The target is a class II aldolase/adducin family protein from Mailhella, and the sequence shown may be one domain of it.

Target sequence: MNGEGYVKYRLIHEDGPAPGHPQWQALNDLRSDLVKAGLVGALENGVGFGNVSLRAGEEGAFVISATATGHIPRLTPEHYALVSRCDIVGNTVWSCGPARASSESMTHAAVYGAAPGIGCVVHAHHRGLYEQLLAGKAPATDPGAAYGTPAMALSVAALVRAHPADGVIAMTGHQDGFLLYAPGVEHMRDLLAMLAQGYIPC

Starting binder, a minibinder of 86 residues: GAEELEKELSRVFRALRPRVFAILDAKPNPAVFETLQEYWQLHRQLYHLARMGEQGSPEFKRKYKRLMEVKKELLRLIEKAEREAQ

Co-folded model of the target and the binder:
């Protein structure tokens, strides 16, 4: 899996304390379960995949788990960053905290910007589920939109605007990758359970 | 308003969830699964409408009525499947 970390972007980062969030424990517990289920993790070559986030405040900021932490079964607050702002067209991320945000933050930002009712986003990888999504004709990003680029983020935003309540998006420019989005962590767990039973959101 | 609606809908789903997934994990049950899918979609659509301030709209009222019908059918199908499994 070679997409993460190869895309040039601008990061404006300030070191600072771990971001707080009232639902941080619920998100981190969800992430730990996703690692156990193989949806967040690390490849044999050590490259980490997947991340989770929660909307922070009204202006589209979010708390996100750092990339390249997939080998860690349970994170601490020091593994999270606050993304205060993204400029998708300008390919720029503003973050603060102990962890540095990556270009993967752009797709989370695209979701939060497209649907104000969404409070939780998961970026996951799983070959079987990805193939199931494609076979079931789940919403999918433009295959010409490379992962970690503004084009991918804009493709995600358009799909979310079409289905703003919750959903899943196959990331066709990103090997076995998909996004899930929901109003909150409890809803995300229910969406994951439905997906596991073969539900394909239209 | 919307927060109270979400709490009620989530409470109902959480109560049904263990029974539904026990049935589906044991063997395929298209009637249960299709009814669950409709319930889930209506739940999400009603929550979204409530957050947009549309709880008084004809669309909300129609979907809420349909949700109550689908809930009754889902319960009936769950009970049937549970009896057949004994």
């Amino acid at each position: 899996m070679n997409g993460e970390g190869y895309v040039k972007y601008r990061l404006i980062h300030e070191d600072g304390p771990a971001p707080g969030h009232p639902q941080w424990q619920a998100l981190n517990d969800l992430r730990s379960d996703l690692v156990k289920a193989g949806l967040v993790g690390a490849l044999e070559n050590g490259v980490g995949f997947g991340n989770v986030s929660l909307r922070a405040g009204e202006e589209g900021a979010f708390v996100i788990s750092a990339t390249a932490t997939g080998h860690i079964p349970r994170l601490t607050p020091e593994h999270y960053a606050l993304v205060s702002r993204c400029d998708i067209v300008g390919n720029t991320v503003w973050s603060c905290g102990p962890a540095r945000a990556s270009s993967e933050s752009m797709t989370h930002a695209a979701v939060y910007g497209a649907a104000p009712g969404i409070g939780c986003v998961v970026h996951a990888h799983h070959r079987g589920l990805y193939e199931q999504l494609l076979a079931g004709k789940a919403p999918a990003t433009d295959p010409g939109a490379a992962y970690g680029t503004p084009a991918m983020a804009l493709s995600v935003a358009a799909l979310v605007r079409a289905h703003p309540a919750d959903g899943v998006i196959a990331m066709t420019g990103h090997q076995d990758g998909f996004l899930l989005y929901a109003p909150g962590v409890e809803h995300m767990r229910d969406l994951l359970a439905m997906l596991a039973q073969g539900y394909i959101p239209c | 308003g919307a927060e109270e609606l979400e709490k009620e809908l989530s409470r109902v789903f959480r109560a049904l969830r263990p029974r539904v997934f026990a049935i589906l994990d044991a063997k395929p049950n298209p009637a249960v699964f299709e009814t669950l899918q409709e319930y889930w979609q209506l739940h999400r659509q009603l929550y979204h409408l409530a957050r947009m301030g549309e709880q008084g709209s004809p669309e909300f009222k129609r979907k809420y009525k349909r949700l109550m019908e689908v809930k009754k059918e889902l319960l009936r199908l769950i009970e049937k499947a549970e009896r057949e499994a004994q």

Every structure and binding effect described here is a computed estimate, not a measurement, and would need experiments to confirm it.

### Round 1: F21L

The first mutation swaps phenylalanine for leucine at position 21, in the binder's helix 1. It is predicted to be strongly deleterious, so the starting design remains the current lead. In that design, F21 lies against A193 and Q197 of the target. With L21, the model no longer settles on a clear placement for the binder. Leucine is greasy too, but smaller and not aromatic, so it probably fills this site less well.

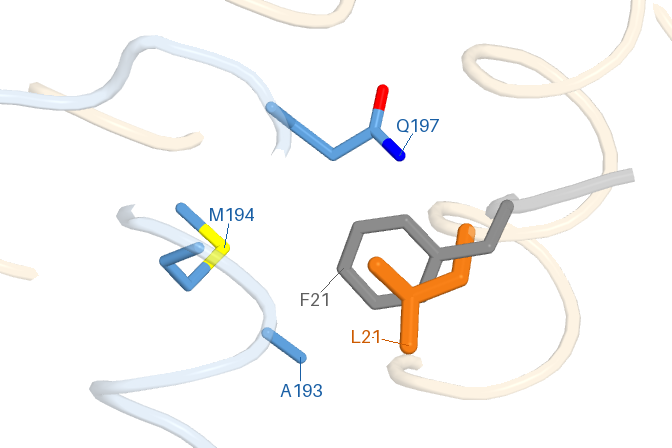
The F21L mutation, with the old side chain in gray, the new one in orange and target residues A193, M194 and Q197 in blue. Dashes in these pictures mark polar contacts in a single prediction; the discussion ignores those that don't recur across predictions.

### Round 2: R44I

Here the charged arginine at position 44, in helix 2 of the binder, becomes isoleucine. The mutation is predicted to be strongly beneficial, and R44I becomes the current lead. R44 forms a salt bridge with the target's D166. I44 gives that up but touches A165, D166, P183 and H187, a broader set of neighbors that its greasy side chain may suit. Contacts shift in helix 1 as well: R14 trades its salt bridge with E186 for one with D190, R17 gains A193, and L24 and D25 lose Q197.

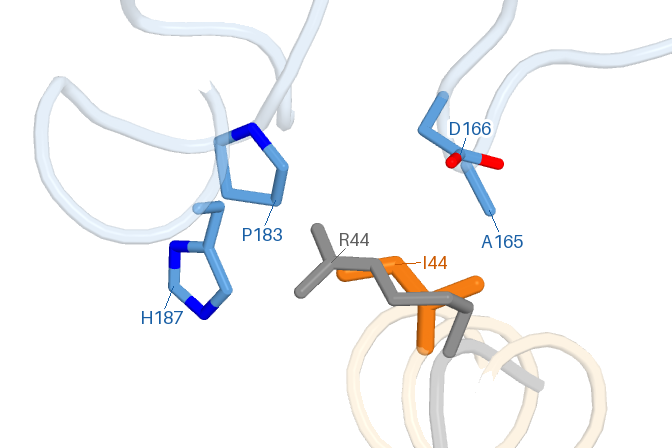
The R44I mutation beside target residues A165, D166, P183 and H187.

### Round 3: F21H

Position 21 changes again, this time to histidine. The prediction is strongly deleterious, and the lead stays as it is. In the current lead, F21 touches A193, M194 and Q197 of the target, and no clear placement emerges once H21 replaces it. Histidine keeps an aromatic ring but is more polar, which is a likely handicap beside A193 and M194.

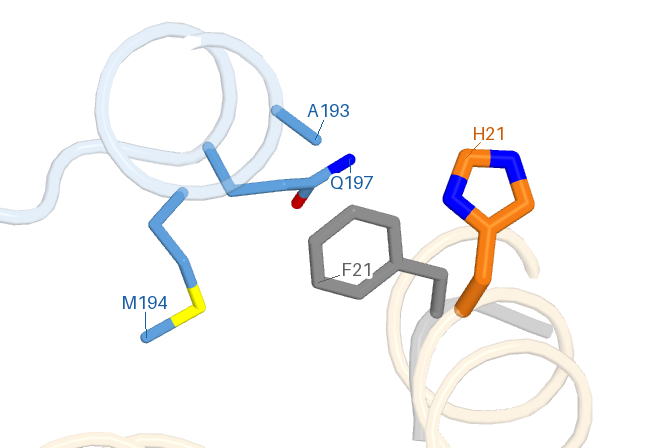
The F21H mutation, laid onto the lead's pose, near target residues A193, M194 and Q197.

### Round 4: S10D, Q37N and I44R

Three mutations arrive together: S10D in helix 1, and Q37N and I44R in helix 2. As a set they are predicted to be strongly deleterious, so none is kept. R44 regains the salt bridge with the target's D166, while N37 keeps Y199 but loses M194. D10 hydrogen-bonds to H187, yet it also sits close to D190, and E6 loses its own hydrogen bond to H187. Two negative charges near each other may cost something, but the set can't show which mutation does the damage.

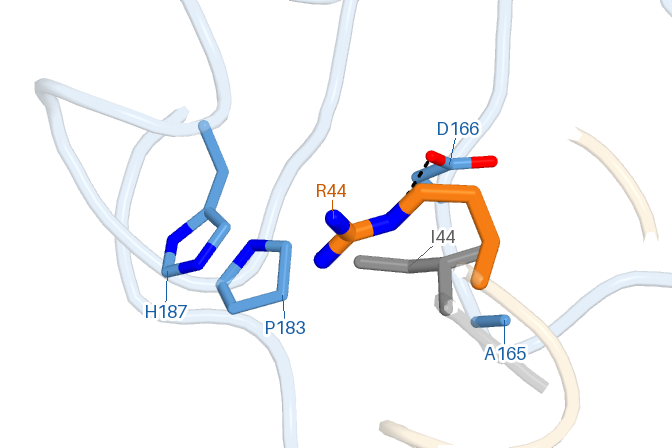
The I44R mutation from this set, with target residues A165, D166, P183 and H187.

### Round 5: Q37N

Now Q37N is tried alone on the current lead, and by itself it is predicted to be strongly deleterious. The lead is unchanged. Q37 touches the target's M194 and Y199, whereas N37 reaches only Y199, and nearby F33 loses M194 as well. Asparagine has the same amide group on a shorter side chain, so lost reach is a plausible reason.

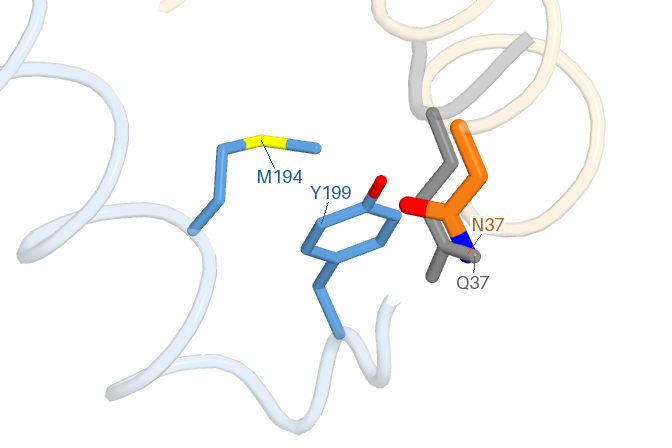
The Q37N mutation beside target residues M194 and Y199.

### Round 6: S10D, R14L and L24I

All three mutations fall in helix 1. Together they are expected to be strongly deleterious, and the lead carries on without them. S10 and L24 make only slight contact with the target, at H187 and Q197, but R14 forms a salt bridge with D190. Leucine has no charge with which to replace that bridge, which may contribute. The model finds no dependable placement for the trio, so the blame can't be divided.

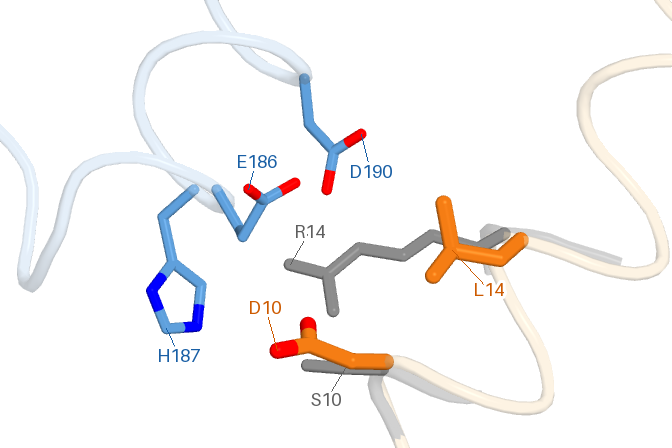
The S10D and R14L mutations, laid onto the lead's pose, near target residues E186, H187 and D190.

### Round 7: F13L, W40I and R51T

This round changes F13 in helix 1 and W40 and R51 in helix 2. The combination is predicted to be strongly deleterious, and the current lead stands. W40 has the widest reach of the three: it hydrogen-bonds to the target's D166 and also touches H187, D190, L191, M194 and Y199. F13 meets D190 and M194, and R51 meets G117. Isoleucine is much smaller than tryptophan and probably can't cover the same area, though the three effects remain tangled and the pose is unclear.

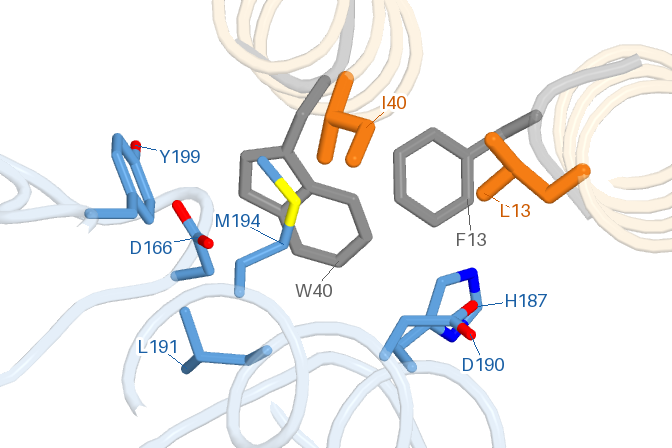
The F13L and W40I mutations, laid onto the lead's pose, with target residues D166, H187, D190, L191, M194 and Y199.

### Round 8: S10T, F21V and Q41L

S10T and F21V alter helix 1, while Q41L alters helix 2. Their joint effect is predicted to be strongly deleterious, and the lead does not change. F21 is lost from its place against A193, M194 and Q197 of the target, and Q41 from its hydrogen bond to Y199. Leucine can't form that bond through its side chain, a possible part of the cost. Again no reliable pose appears, and no single mutation can be held responsible.

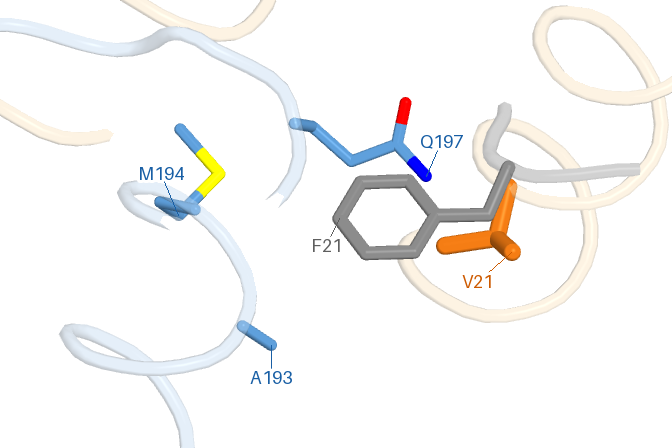
The F21V mutation from this set, laid onto the lead's pose, near target residues A193, M194 and Q197.

### Round 9: F13E, R14K and I44Y

Two neighbors in helix 1, F13 and R14, change along with I44 in helix 2. The set is predicted to be strongly deleterious, leaving the lead in place. F13 and R14 both contact the target's D190, R14 through a salt bridge. Putting a glutamate at position 13 brings a negative charge toward that aspartate, which could be unfavorable. How Y44 fares at its own site is unknown, because the binder's placement is uncertain.

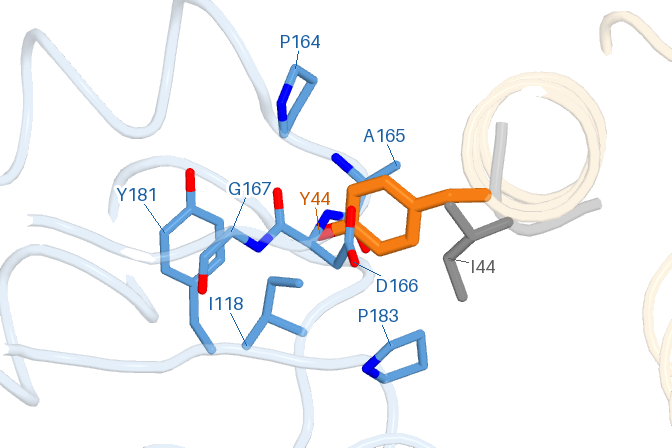
The I44Y mutation, laid onto the lead's pose, with target residues I118, P164, A165, D166, G167, Y181 and P183.

### Round 10: S10D

S10D returns, this time without companions. Alone it is still predicted to be strongly deleterious, and S10 stays in the lead. The serine makes only minor contact with the target's H187, so little is lost by removing it. The trouble more likely comes from what is added: a negative charge in the neighborhood of D190. That is an inference, since the model gives no trustworthy pose for this variant.

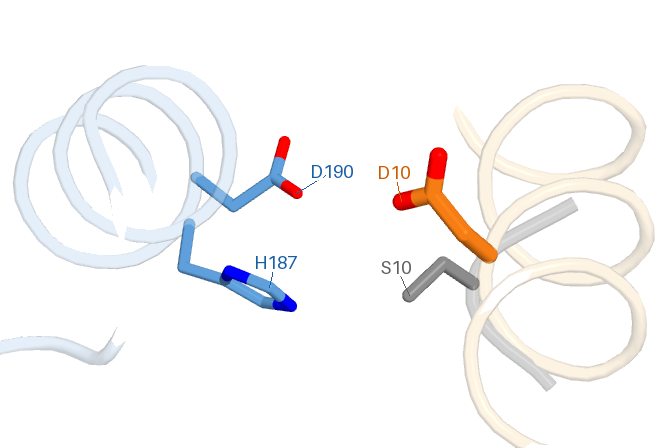
The S10D mutation, laid onto the lead's pose, near target residues H187 and D190.

### Round 11: E6F, R14Q and Y47M

E6F and R14Q change helix 1, and Y47M changes helix 2. Together they are predicted to be strongly deleterious, so the lead is kept. In the lead, E6 hydrogen-bonds to the target's H187, R14 pairs with D190, and Y47 rests on P183. Glutamine is polar but uncharged, so it can't restore R14's salt bridge. That loss may matter, but the round doesn't separate it from the other two changes, and the pose is not well defined.

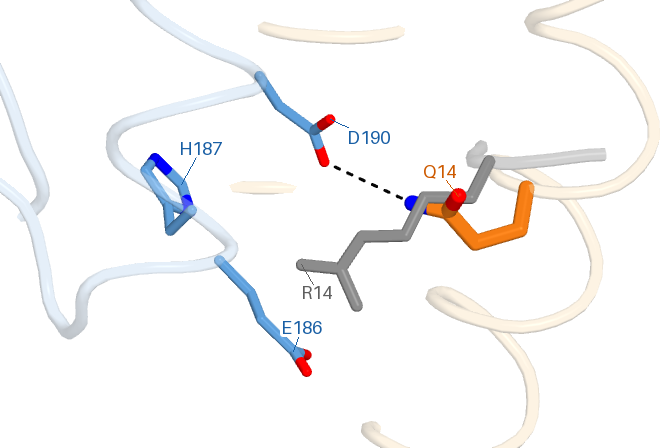
The R14Q mutation from this set, with target residues E186, H187 and D190.

### Round 12: R14K, H43N and Y47L

R14K sits in helix 1, H43N and Y47L in helix 2. This trio too is predicted to be strongly deleterious, and the lead holds. Lysine keeps the positive charge, yet K14 touches the target's E186 and no longer pairs with D190. L47 keeps P183 and adds H187, while N43 has no lasting contact. Elsewhere, E6 loses its hydrogen bond to H187, although D25 gains one to Q197. The lost pairing with D190 may weigh most, but the contacts don't settle it.

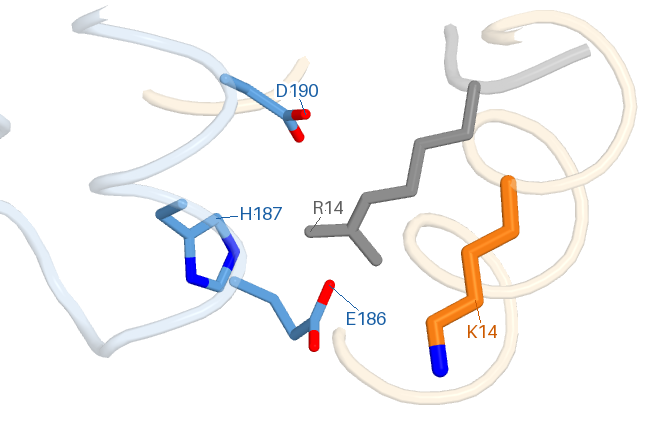
The R14K mutation from this set, beside target residues E186, H187 and D190.

### Round 13: W40V, Q41M and H48I

Three helix 2 residues change at once. The result is predicted to be strongly deleterious, and the current lead is retained. W40 and Q41 both contact the target's Y199, Q41 with a hydrogen bond, and H48 touches P164 and A165. Valine is far smaller than tryptophan, so lost coverage is again a reasonable suspicion. With no firm pose and three mutations together, it stays a suspicion.

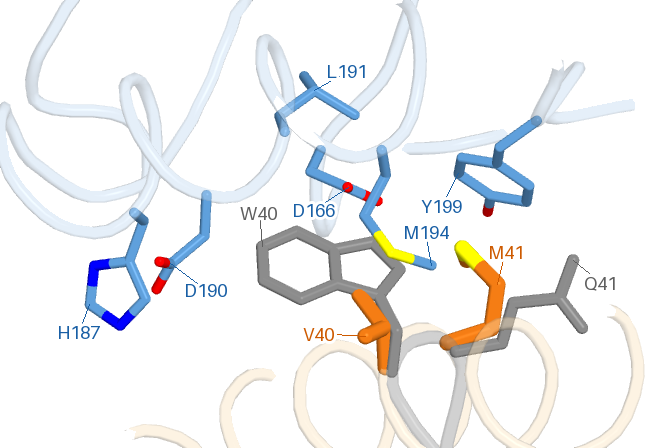
The W40V and Q41M mutations, laid onto the lead's pose, near target residues D166, H187, D190, L191, M194 and Y199.

### Round 14: F21W

Position 21 now receives a larger aromatic residue, tryptophan. Even so, the mutation is predicted to be strongly deleterious, and F21 remains. W21 still touches the target's A193 and Q197 but loses M194. Nearby, R14 and R17 each give up a contact, with D190 and A193, and W40 loses D166. The extra bulk may disturb how the surrounding residues settle.

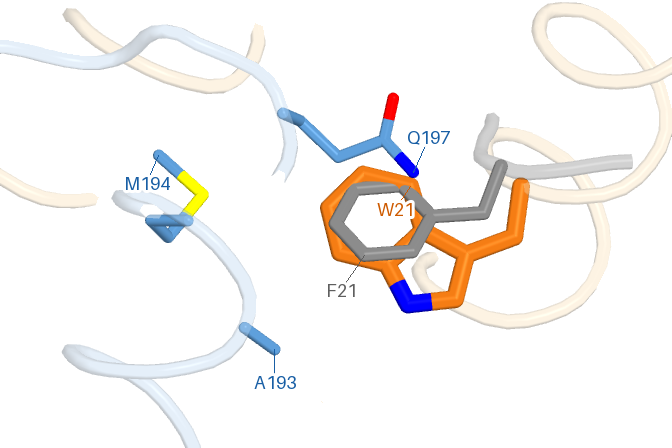
The F21W mutation beside target residues A193, M194 and Q197.

### Round 15: F33N

In helix 2, phenylalanine 33 is replaced by asparagine. The single mutation is predicted to be strongly deleterious, and the lead is unaltered. F33 touches M194, Q197, G198 and Y199 of the target, and with N33 the modelled placement becomes unreliable. Asparagine is smaller, polar and not aromatic, so it is probably a poor stand-in beside M194 and Y199.

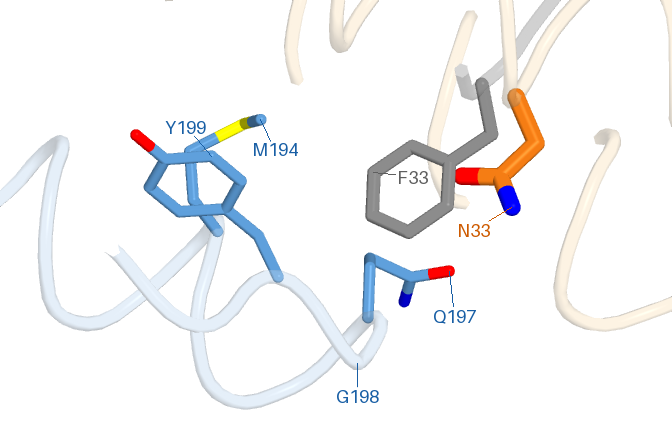
The F33N mutation, with target residues M194, Q197, G198 and Y199.

### Round 16: L36M, I44R and A50V

Three helix 2 mutations are combined, one of them putting arginine back at position 44. The set is predicted to be beneficial, by a clear margin though a smaller one than in round 2, and it becomes the current lead. M36 keeps the target's M194 and adds Y199. R44 regains its salt bridge with D166 and touches P201. V50, like A50, has no lasting contact with the target. Complementary charge at D166 may help, but the gain belongs to the set, and E6 loses its hydrogen bond to H187 along the way.

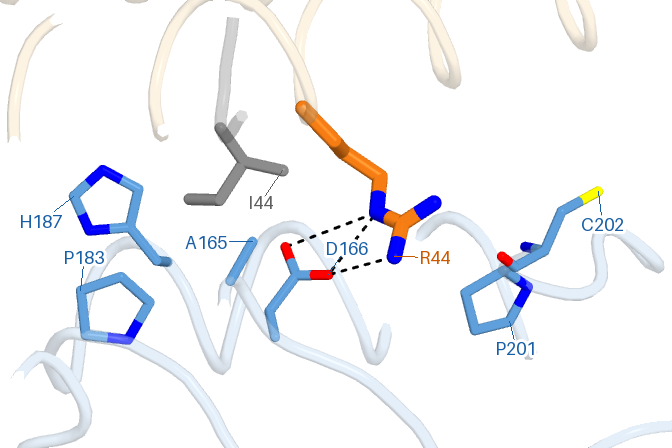
The I44R mutation from this set, with target residues A165, D166, P183, H187, P201 and C202.

### The final design and what this target wants

The lead after round 16 is the best design overall, and it is predicted to be far better than the start.

Final binder: GAEELEKELSRVFRALRPRVFAILDAKPNPAVFETMQEYWQLHRQLYHLVRMGEQGSPEFKRKYKRLMEVKKELLRLIEKAEREAQ

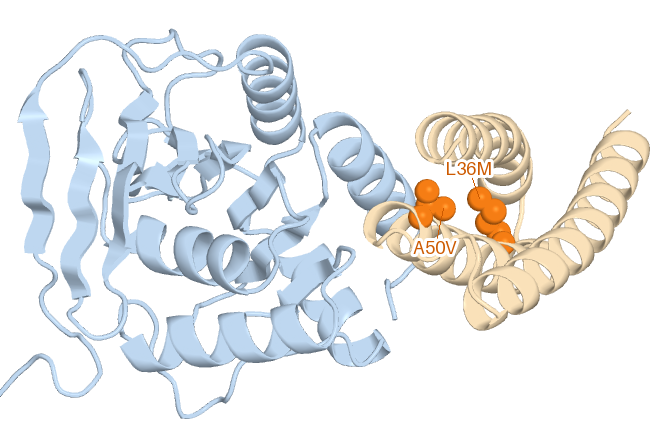
The whole final complex, with the target in pale blue, the binder in pale orange and the side chains that differ from the start as orange spheres.

Because position 44 ends as arginine again, the final design differs from the start only by L36M and A50V. The pair was never split, so their separate shares are unknown.

The predictions favor a binder whose helix 1 places phenylalanine at position 21, against the target's A193, M194 and Q197. Leucine, histidine and tryptophan each fail there alone, so neither a smaller, a more polar nor a bulkier side chain is a good substitute. In helix 2, F33 belongs beside G198 and Y199, and Q37 needs its full length: it touches Y199 and its side chain hydrogen-bonds to the backbone of I200.

The target's acidic residues call for positive charge. In the final model, R14 pairs with E186 and D190, R17 with D190, and R44 with D166. Replacements at position 14 appear only in losing combinations, so the case for arginine there is suggestive. Position 44 is subtler: isoleucine is favored over arginine in the starting design, yet arginine returns in a favored set, so the best choice may depend on its surroundings. Negative charge at position 10, near D190, is best avoided.

W40 covers a broad patch that includes L191, M194 and Y199, and large aromatic residues look sensible there and at position 13. The evidence is weaker, since both were changed only alongside other residues. The same caution applies to keeping Q41, Y47 and H48.